# Fitting a helical minibinder to a MerR family regulator

The site posed a problem of mixed chemistry: hydrophobic side chains lay among charged ones on a mostly helical surface. A binder had to cover such a surface without stripping water from charges it could not pair. The target was a MerR family transcriptional regulator from Cyanophyceae, possibly a single domain of it.

Target sequence: MVTTEMKGLLKIGEVAAVSHLPIKTIRYYEEIGLLTPAVRRSEANYRLFEPNVLGRLAFIKRSQSLGLSLREIQEILAVHDQGQLPCDDVKQNLQQKVQ

Starting minibinder, 94 residues: DSDFEDFLGDSFILDAFIFAAVFMIKKIAKKPKRGKKILKKAKKELKEYKEAEKKSPNFPKAKKLFNEAEEVIDLALKVLDDDDDDDDEEEEEE

This is the structural model for those sequences.
Amino acid sequence: MVTTEMKGLLKIGEVAAVSHLPIKTIRYYEEIGLLTPAVRRSEANYRLFEPNVLGRLAFIKRSQSLGLSLREIQEILAVHDQGQLPCDDVKQNLQQKVQ
Amino acid sequence: DSDFEDFLGDSFILDAFIFAAVFMIKKIAKKPKRGKKILKKAKKELKEYKEAEKKSPNFPKAKKLFNEAEEVIDLALKVLDDDDDDDDEEEEEE
């Protein structure tokens, strides 16, 4: 019986189909740690992905097109994953610098 | 058409744009021309997302996040513009 914890998870081929990325690209991103919070392992030890991986892949794809390196994207995602969202004081600090 | 909605139904990408703008200020202060170029592209792509999302039933909730991301990017651009064009120009002459 498949447990409810694995319900709704995506296989790498399903992620590739929806994201329009090659399977090898998704595999590479996972191997270098870009997808870590969204990845789970099945009992047979193949990759399963939380559905939120789709938004993460969209961010990675767009960030590369903007000119960010994969290393820089890793650093941004690491801060995001720790729950350290920009807050109102960041905006106030920027507003003070403009004035 | 529905591909775009699948990615945006998860507000992750909007939060990540805000983190990217903050990161560009902190990480690349020595290279403000690169930071400005990336942030201008990010603003353009965020604007395209916003236009595509206007038809989504989730747009009223997402509108605040779009506005926040645009505001942070605009402030970051002004900081890079005002604070210092002069500092980084010198490094490239060597």
């Amino acid at each position: 019986m498949v447990t409810t914890e694995m319900k709704g998870l995506l296989k790498i081929g399903e992620v590739a189909a929806v994201s329009h990325l090659p399977i090898k690209t998704i595999r590479y991103y996972e191997e270098i740690g870009l997808l870590t919070p969204a990845v789970r392992r099945s009992e047979a030890n193949y990759r399963l992905f939380e559905p939120n991986v789709l938004g993460r892949l969209a961010f990675i794809k767009r960030s590369q097109s903007l000119g960010l390196s994969l290393r820089e994207i890793q650093e941004i995602l690491a801060v995001h994953d720790q729950g350290q969202l920009p807050c109102d004081d960041v905006k106030q600090n920027l507003q003070q610098k403009v004035q | 058409d529905s591909d775009f909605e699948d990615f945006l139904g998860d507000s992750f990408i909007l939060d990540a744009f805000i983190f990217a703008a903050v990161f560009m200020i902190k990480k690349i202060a020595k290279k403000p021309k690169r930071g400005k170029k990336i942030l201008k592209k990010a603003k353009k792509e965020l604007k395209e997302y916003k236009e595509a999302e206007k038809k989504s039933p989730n747009f009223p909730k997402a509108k605040k996040l779009f506005n926040e991301a645009e505001e942070v990017i605009d402030l970051a651009l002004k900081v890079l513009d005002d604070d210092d064009d002069d500092d980084d120009e010198e490094e490239e002459e060597e």

Every structure and binding outcome here was computed, and none was measured. Each mutant was compared with the working design, the best so far. At first this was the starting sequence, which could not be placed reliably on the target.

## 1. Positions 19 and 34

The first mutant changed F to N at position 19 in helix 1 and R to N at position 34 in helix 2. Neither old residue had assignable contacts. When these swaps were introduced, the predicted complex was weaker. The binder still had no settled position, so the structure offered no explanation.

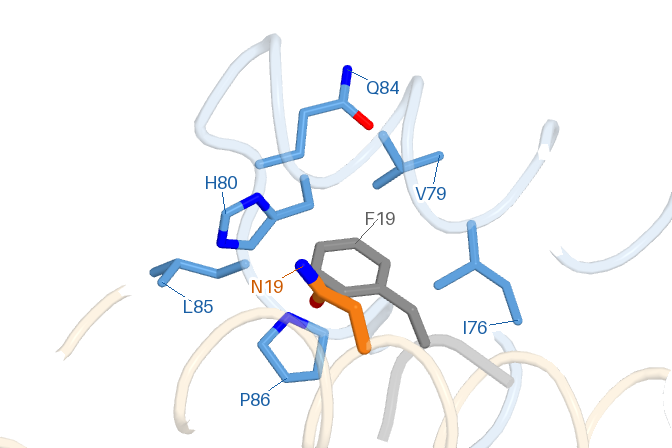
F to N at binder position 19, with the old side chain gray, the new one orange, and target I76, V79, H80, Q84, L85 and P86 blue. Throughout, dashed lines are the polar contacts of just the one model drawn; the text follows the consensus of the predictions, so the two can differ.

## 2. Positions 38 and 41

Helix 2 received I to V at position 38 and K to R at position 41, again without known partners. With these swaps, predicted affinity fell. Both were chemically conservative, and without a reliable pose neither could be blamed.

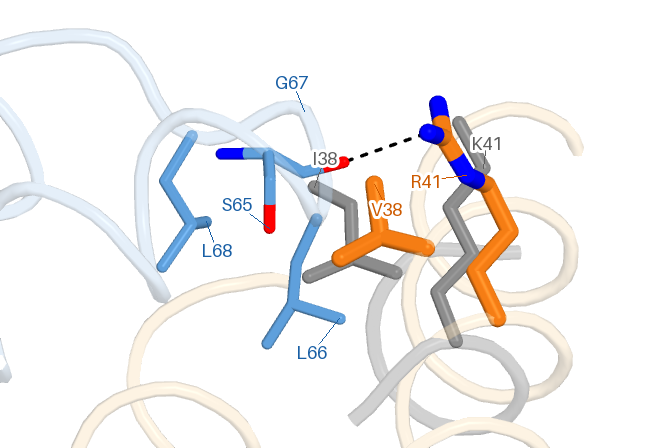
I to V at position 38 and K to R at position 41, with target S65, L66, G67 and L68.

## 3. Position 19

This mutant changed only F to V at position 19, whose contacts were still undefined. The swap probably made little difference to predicted binding and was not kept. V19 did settle against target I76, V79 and H80, suggesting that a small branched side chain could fit there.

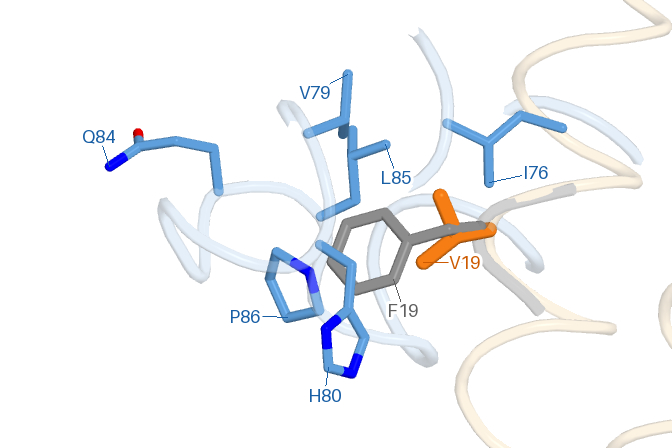
F to V at position 19, with target I76, V79, H80 and L85.

## 4. Positions 8 and 68

The still unplaced binder received L to M at position 8 in helix 1 and E to D at position 68 in helix 3. This mutant was predicted to gain affinity and became the working design. M8 had no consistent partner, while D68 touched target C87 and formed a salt bridge with target K91. The shorter acid may have helped anchor helix 3, although neither swap was tested alone.

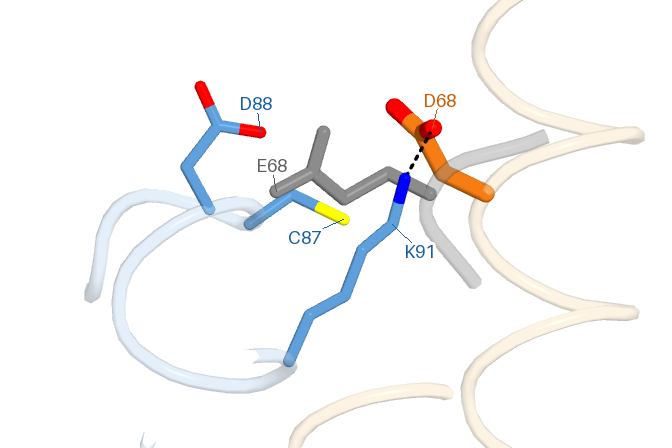
E to D at position 68, with target C87, D88 and K91.

## 5. Position 79

The swap was V to L at position 79 in helix 3, where valine rested on target K97 and V98. It amounted to a downgrade in modelled binding. The binder lost its defined placement, perhaps because the longer leucine did not fit the same space.

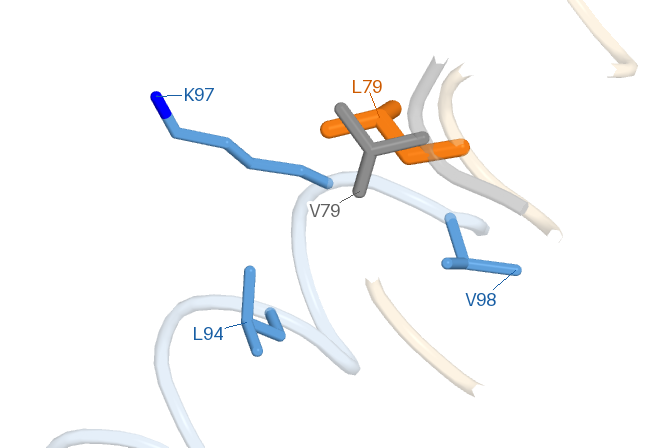
V to L at binder position 79, with target L94, K97 and V98.

## 6. Positions 24 and 42

This mutant combined M to R at position 24 in helix 1 with A to I at position 42 in helix 2. M24 had touched target L68, and A42 target L66. The computed consequence for complex formation was a loss. No dependable pose remained. Either a charge beside one leucine or extra bulk beside the other could have been responsible.

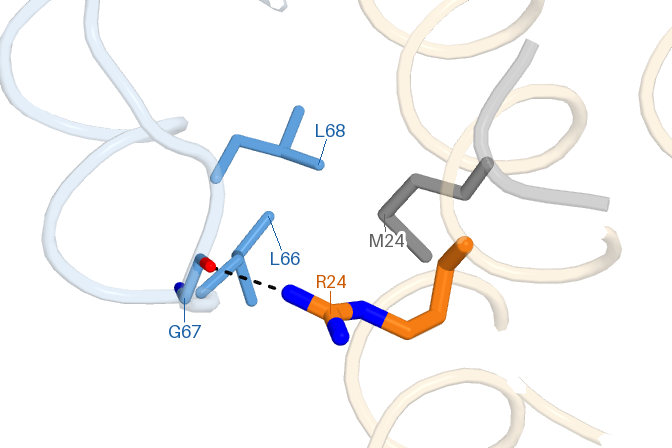
M to R at position 24, with target L66, G67 and L68.

## 7. Positions 13 and 23

Helix 1 received I to V at position 13 and F to W at position 23. I13 had contacted target A58, and F23 target E75, I76 and V79. When both were introduced, the predicted complex was about as tight as before, and neither was kept. Neither new residue held a steady contact, while binder V72 gained one with target K91. The interface seemed to have shifted without net benefit.

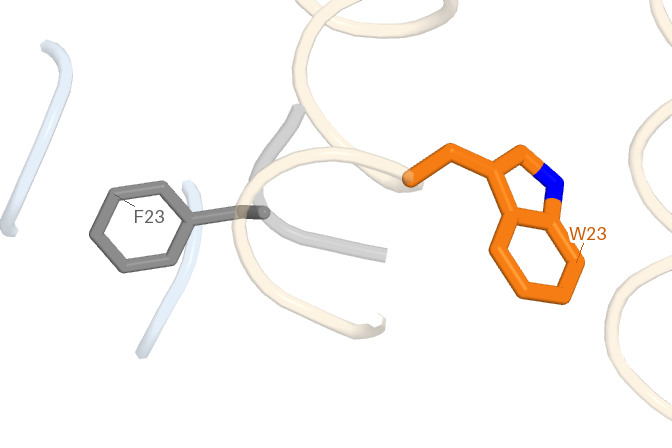
F to W at position 23, with the old binder laid onto the new pose and no target residue near enough to draw.

## 8. Positions 10, 20 and 56

The swaps were D to M at position 10 and A to L at position 20 in helix 1, plus S to T at position 56 in a loop. Only A20 had reached the target, grazing its L68 and I76. With these swaps, predicted affinity rose, and all three entered the working design.

L20 nestled against target F59, L68 and I76, while M10 and T56 found no regular partners. Binder I13 gained target G55, and binder V79 lost target V98. Leucine plausibly filled a hydrophobic gap, though its contribution was not isolated.

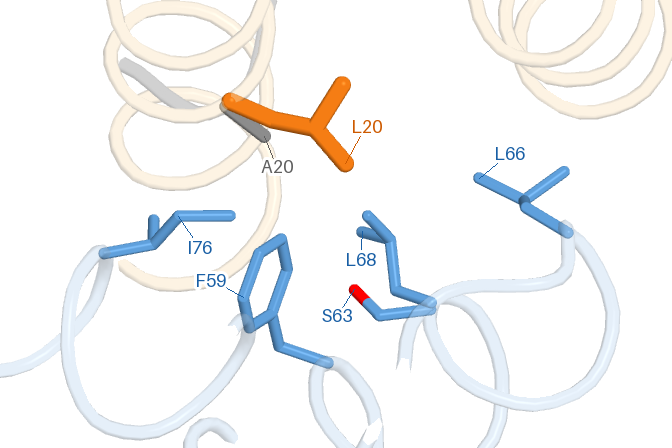
A to L at position 20, with target F59, S63, L66, L68 and I76.

## 9. Position 75

Next came L to F at position 75 in helix 3, where leucine lay against target K91, L94 and Q95. By the prediction, this probably impaired binding. F75 met target L94 and V98, but binder D68 lost its packing against target C87 and K91, as did binder E71 against that lysine. The larger ring may have levered the helix away.

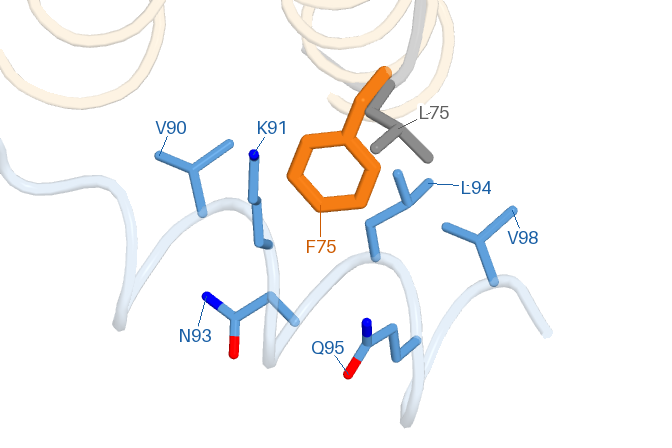
L to F at position 75, with target K91, L94, Q95 and V98.

## 10. Positions 15, 42 and 71

Each helix took one swap: D to E at position 15, A to I at position 42 and E to R at position 71. D15 had brushed target H80, A42 had touched target L66, and E71 had formed a salt bridge with target K91. This mutant was predicted to lose a great deal of affinity. It could no longer be placed reliably. Repulsion between R71 and the lysine was one suspect, and I42, shared with mutant 6, was another.

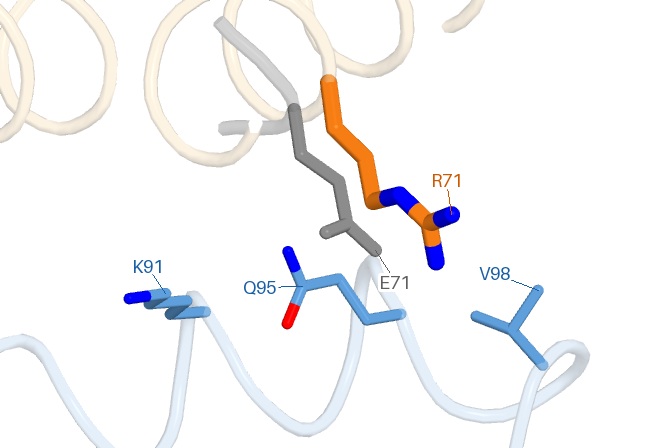
E to R at position 71, with target K91, Q95 and V98.

## 11. Positions 18 and 71

This mutant carried I to M at position 18 in helix 1 and E to L at position 71. I18 had contacted target C87 and V90, while E71 paired with target K91. The pair was best thought of as neutral for predicted binding and was set aside. M18 retained only target C87, and L71 lay against target K91 without a salt bridge. That bridge therefore seemed dispensable, unless M18 compensated.

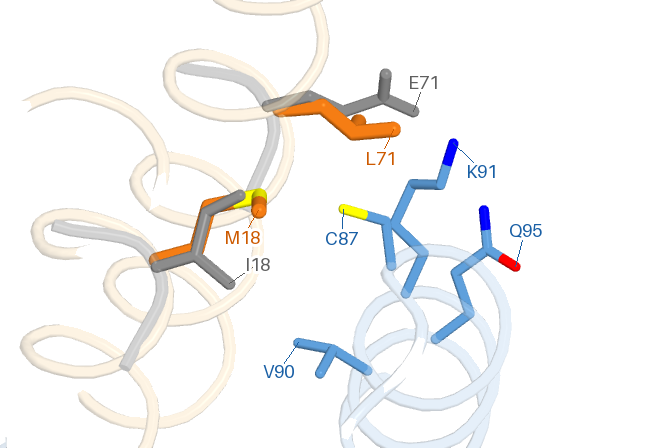
E to L at position 71 and I to M at position 18, with target C87, V90, K91 and Q95.

## 12. Position 49

The swap was Y to D at position 49 in helix 2, where tyrosine leaned on target R62. It had little computed consequence for complex formation, so Y49 stayed. D49 formed a salt bridge with the same arginine, and binder F12 gained target F59. Charge pairing apparently made up for the lost ring.

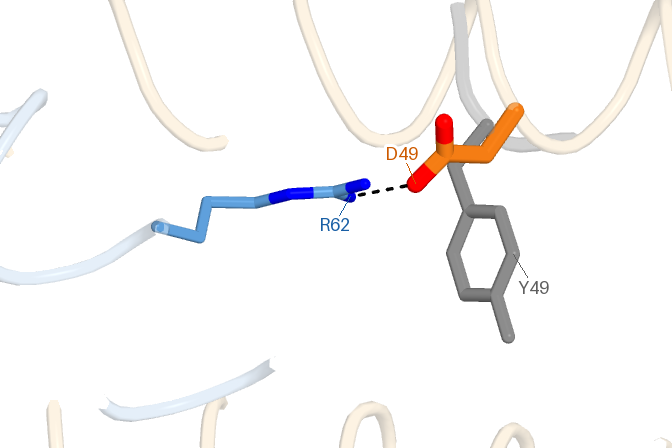
Y to D at position 49, with target R62.

## 13. Position 20

This mutant changed L to H at position 20, where leucine contacted target F59, L68 and I76. When histidine was introduced, the modelled complex was weaker. H20 made no lasting contact, although binder V79 regained target V98. A polar ring probably suited this hydrophobic patch poorly, which supported a role for leucine in mutant 8.

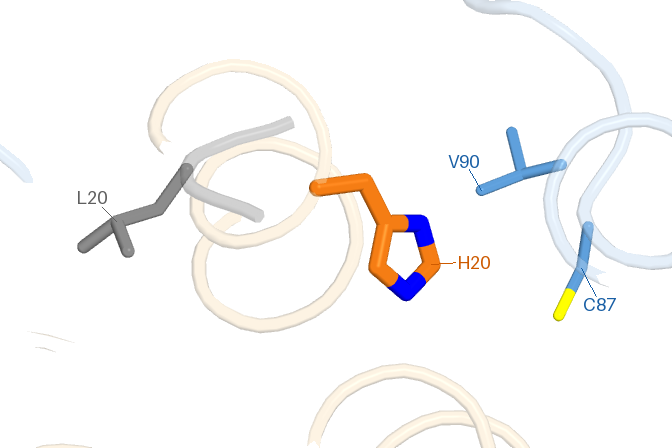
L to H at position 20, with the old binder laid onto the new pose and target C87 and V90 drawn.

## 14. Position 15

The swap was D to N at position 15 in helix 1, where aspartate only skimmed target H80. With asparagine in place, predicted affinity rose, and the mutant became the working design. N15 had no steady partner, while binder F12 gained target F59. Removing a charge near the interface may have helped. The contacts alone did not explain the gain, since mutant 12 had made the same F12 contact.

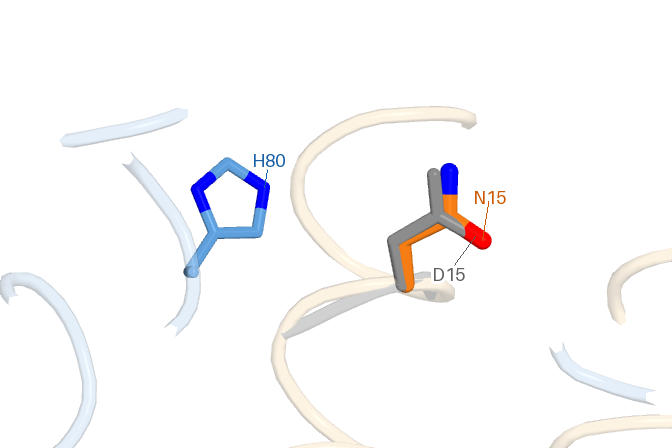
D to N at position 15, with target H80.

## 15. Positions 19 and 82

This mutant joined F to T at position 19 with D to S at position 82 in helix 3. F19 had contacted target V79, H80 and L85, while D82 grazed target K97 and V98. The pair probably improved binding, as modelled, and both were carried forward.

T19 touched target I76, V79 and H80, as valine had, and S82 remained peripheral. Threonine shares valine's branched shape, which asparagine lacks, so shape may have mattered. However, valine had been neutral in the starting design, and S82 could have contributed.

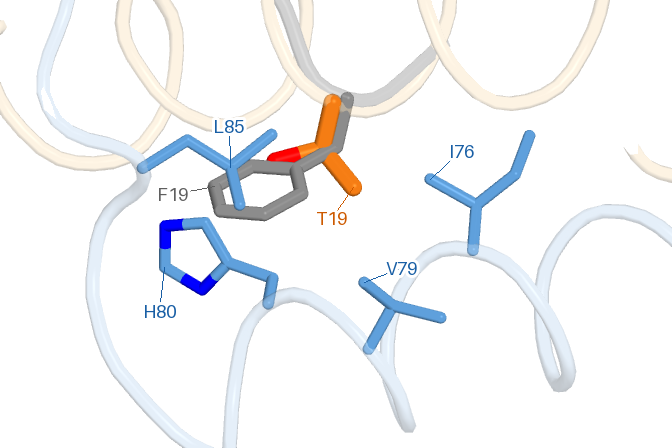
F to T at position 19, with target I76, V79, H80 and L85.

## 16. Positions 7 and 49

Here F to L at position 7 in helix 1 accompanied Y to D at position 49. F7 had no consistent partner, and Y49 rested on target R62. This mutant was predicted to lose affinity. D49 again formed a salt bridge with the arginine, and L7 made no steady contact. The earlier neutrality of D49 implicated L7 or the changed background, but the contacts could not distinguish them.

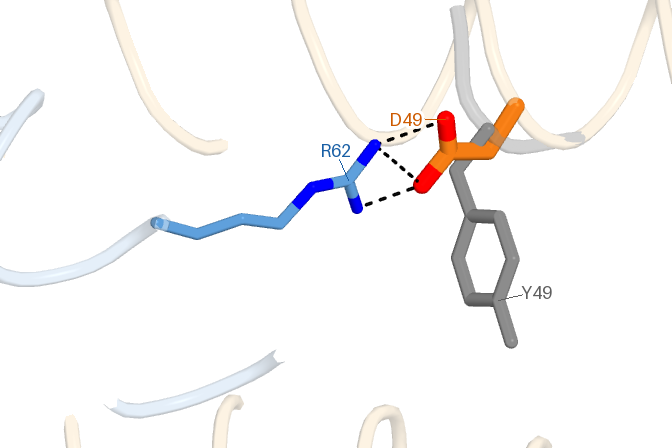
Y to D at position 49, beside target R62.

## 17. Position 23

F to W at position 23 was tried alone, with phenylalanine now touching target E75 and I76. It counted as an upgrade to predicted binding and was kept. W23 retained both partners, added target L68 and E72, and hydrogen-bonded to target E75. The broad indole and its NH probably suited this boundary between hydrophobic and acidic residues. The contrast with mutant 7 suggested that the benefit depended on retaining I13 or on the swaps adopted since.

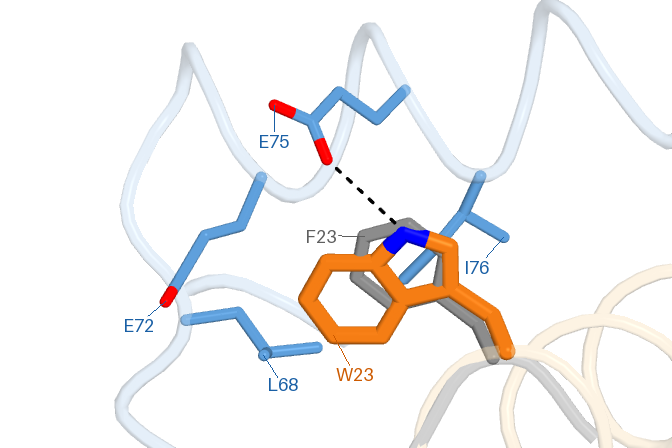
F to W at position 23, with target L68, E72, E75 and I76.

## The resulting design

Mutant 17 was the best overall, with a confidently modelled interface and far better predicted binding than the start. Its accumulated swaps gave it M8, M10, N15, T19, L20, W23, T56, D68 and S82.

Final sequence: DSDFEDFMGMSFILNAFITLAVWMIKKIAKKPKRGKKILKKAKKELKEYKEAEKKTPNFPKAKKLFNDAEEVIDLALKVLDSDDDDDDEEEEEE

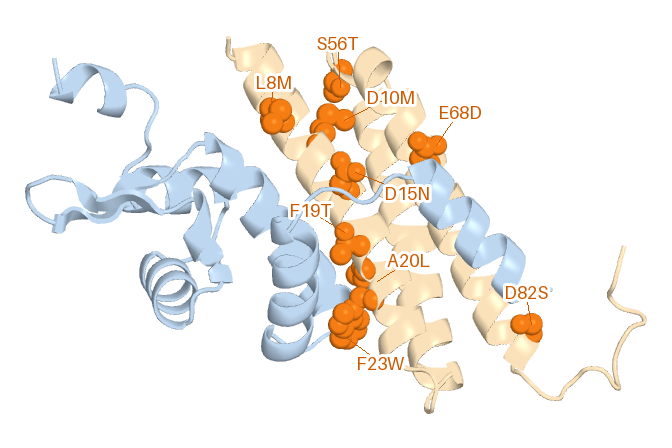
The whole final complex, with the target pale blue, the binder pale orange, and side chains that differ from the start as orange spheres.

## What the predictions favored

Helix 1 carried much of the interface. The predictions favored an aliphatic side chain at position 20 against target F59, L68 and I76, and, in the final background, tryptophan at 23 to pack and hydrogen-bond near target E75. They preferred a neutral amide to aspartate at 15, which ended up against target Q84. A small branched residue at 19 fitted target I76, V79 and H80, and aromatic F12 spanned target G55, R56, F59, L77 and H80.

The other helices held the flanks. In helix 3, the favored design paired D68 and E71 with target K91, though leucine seemed tolerable at 71, and set modest aliphatic residues at 75 and 79 against target L94. In helix 2, E45 and Y49 engaged target R62, R34 paired with target E72, and I38 and K41 covered target L68 and L66, respectively.

The predictions argued most directly against histidine at binder position 20 and extra bulk at 75 or 79. Less certainly, because these swaps came with others, they disfavored arginine at 24 or 71 and isoleucine at 42.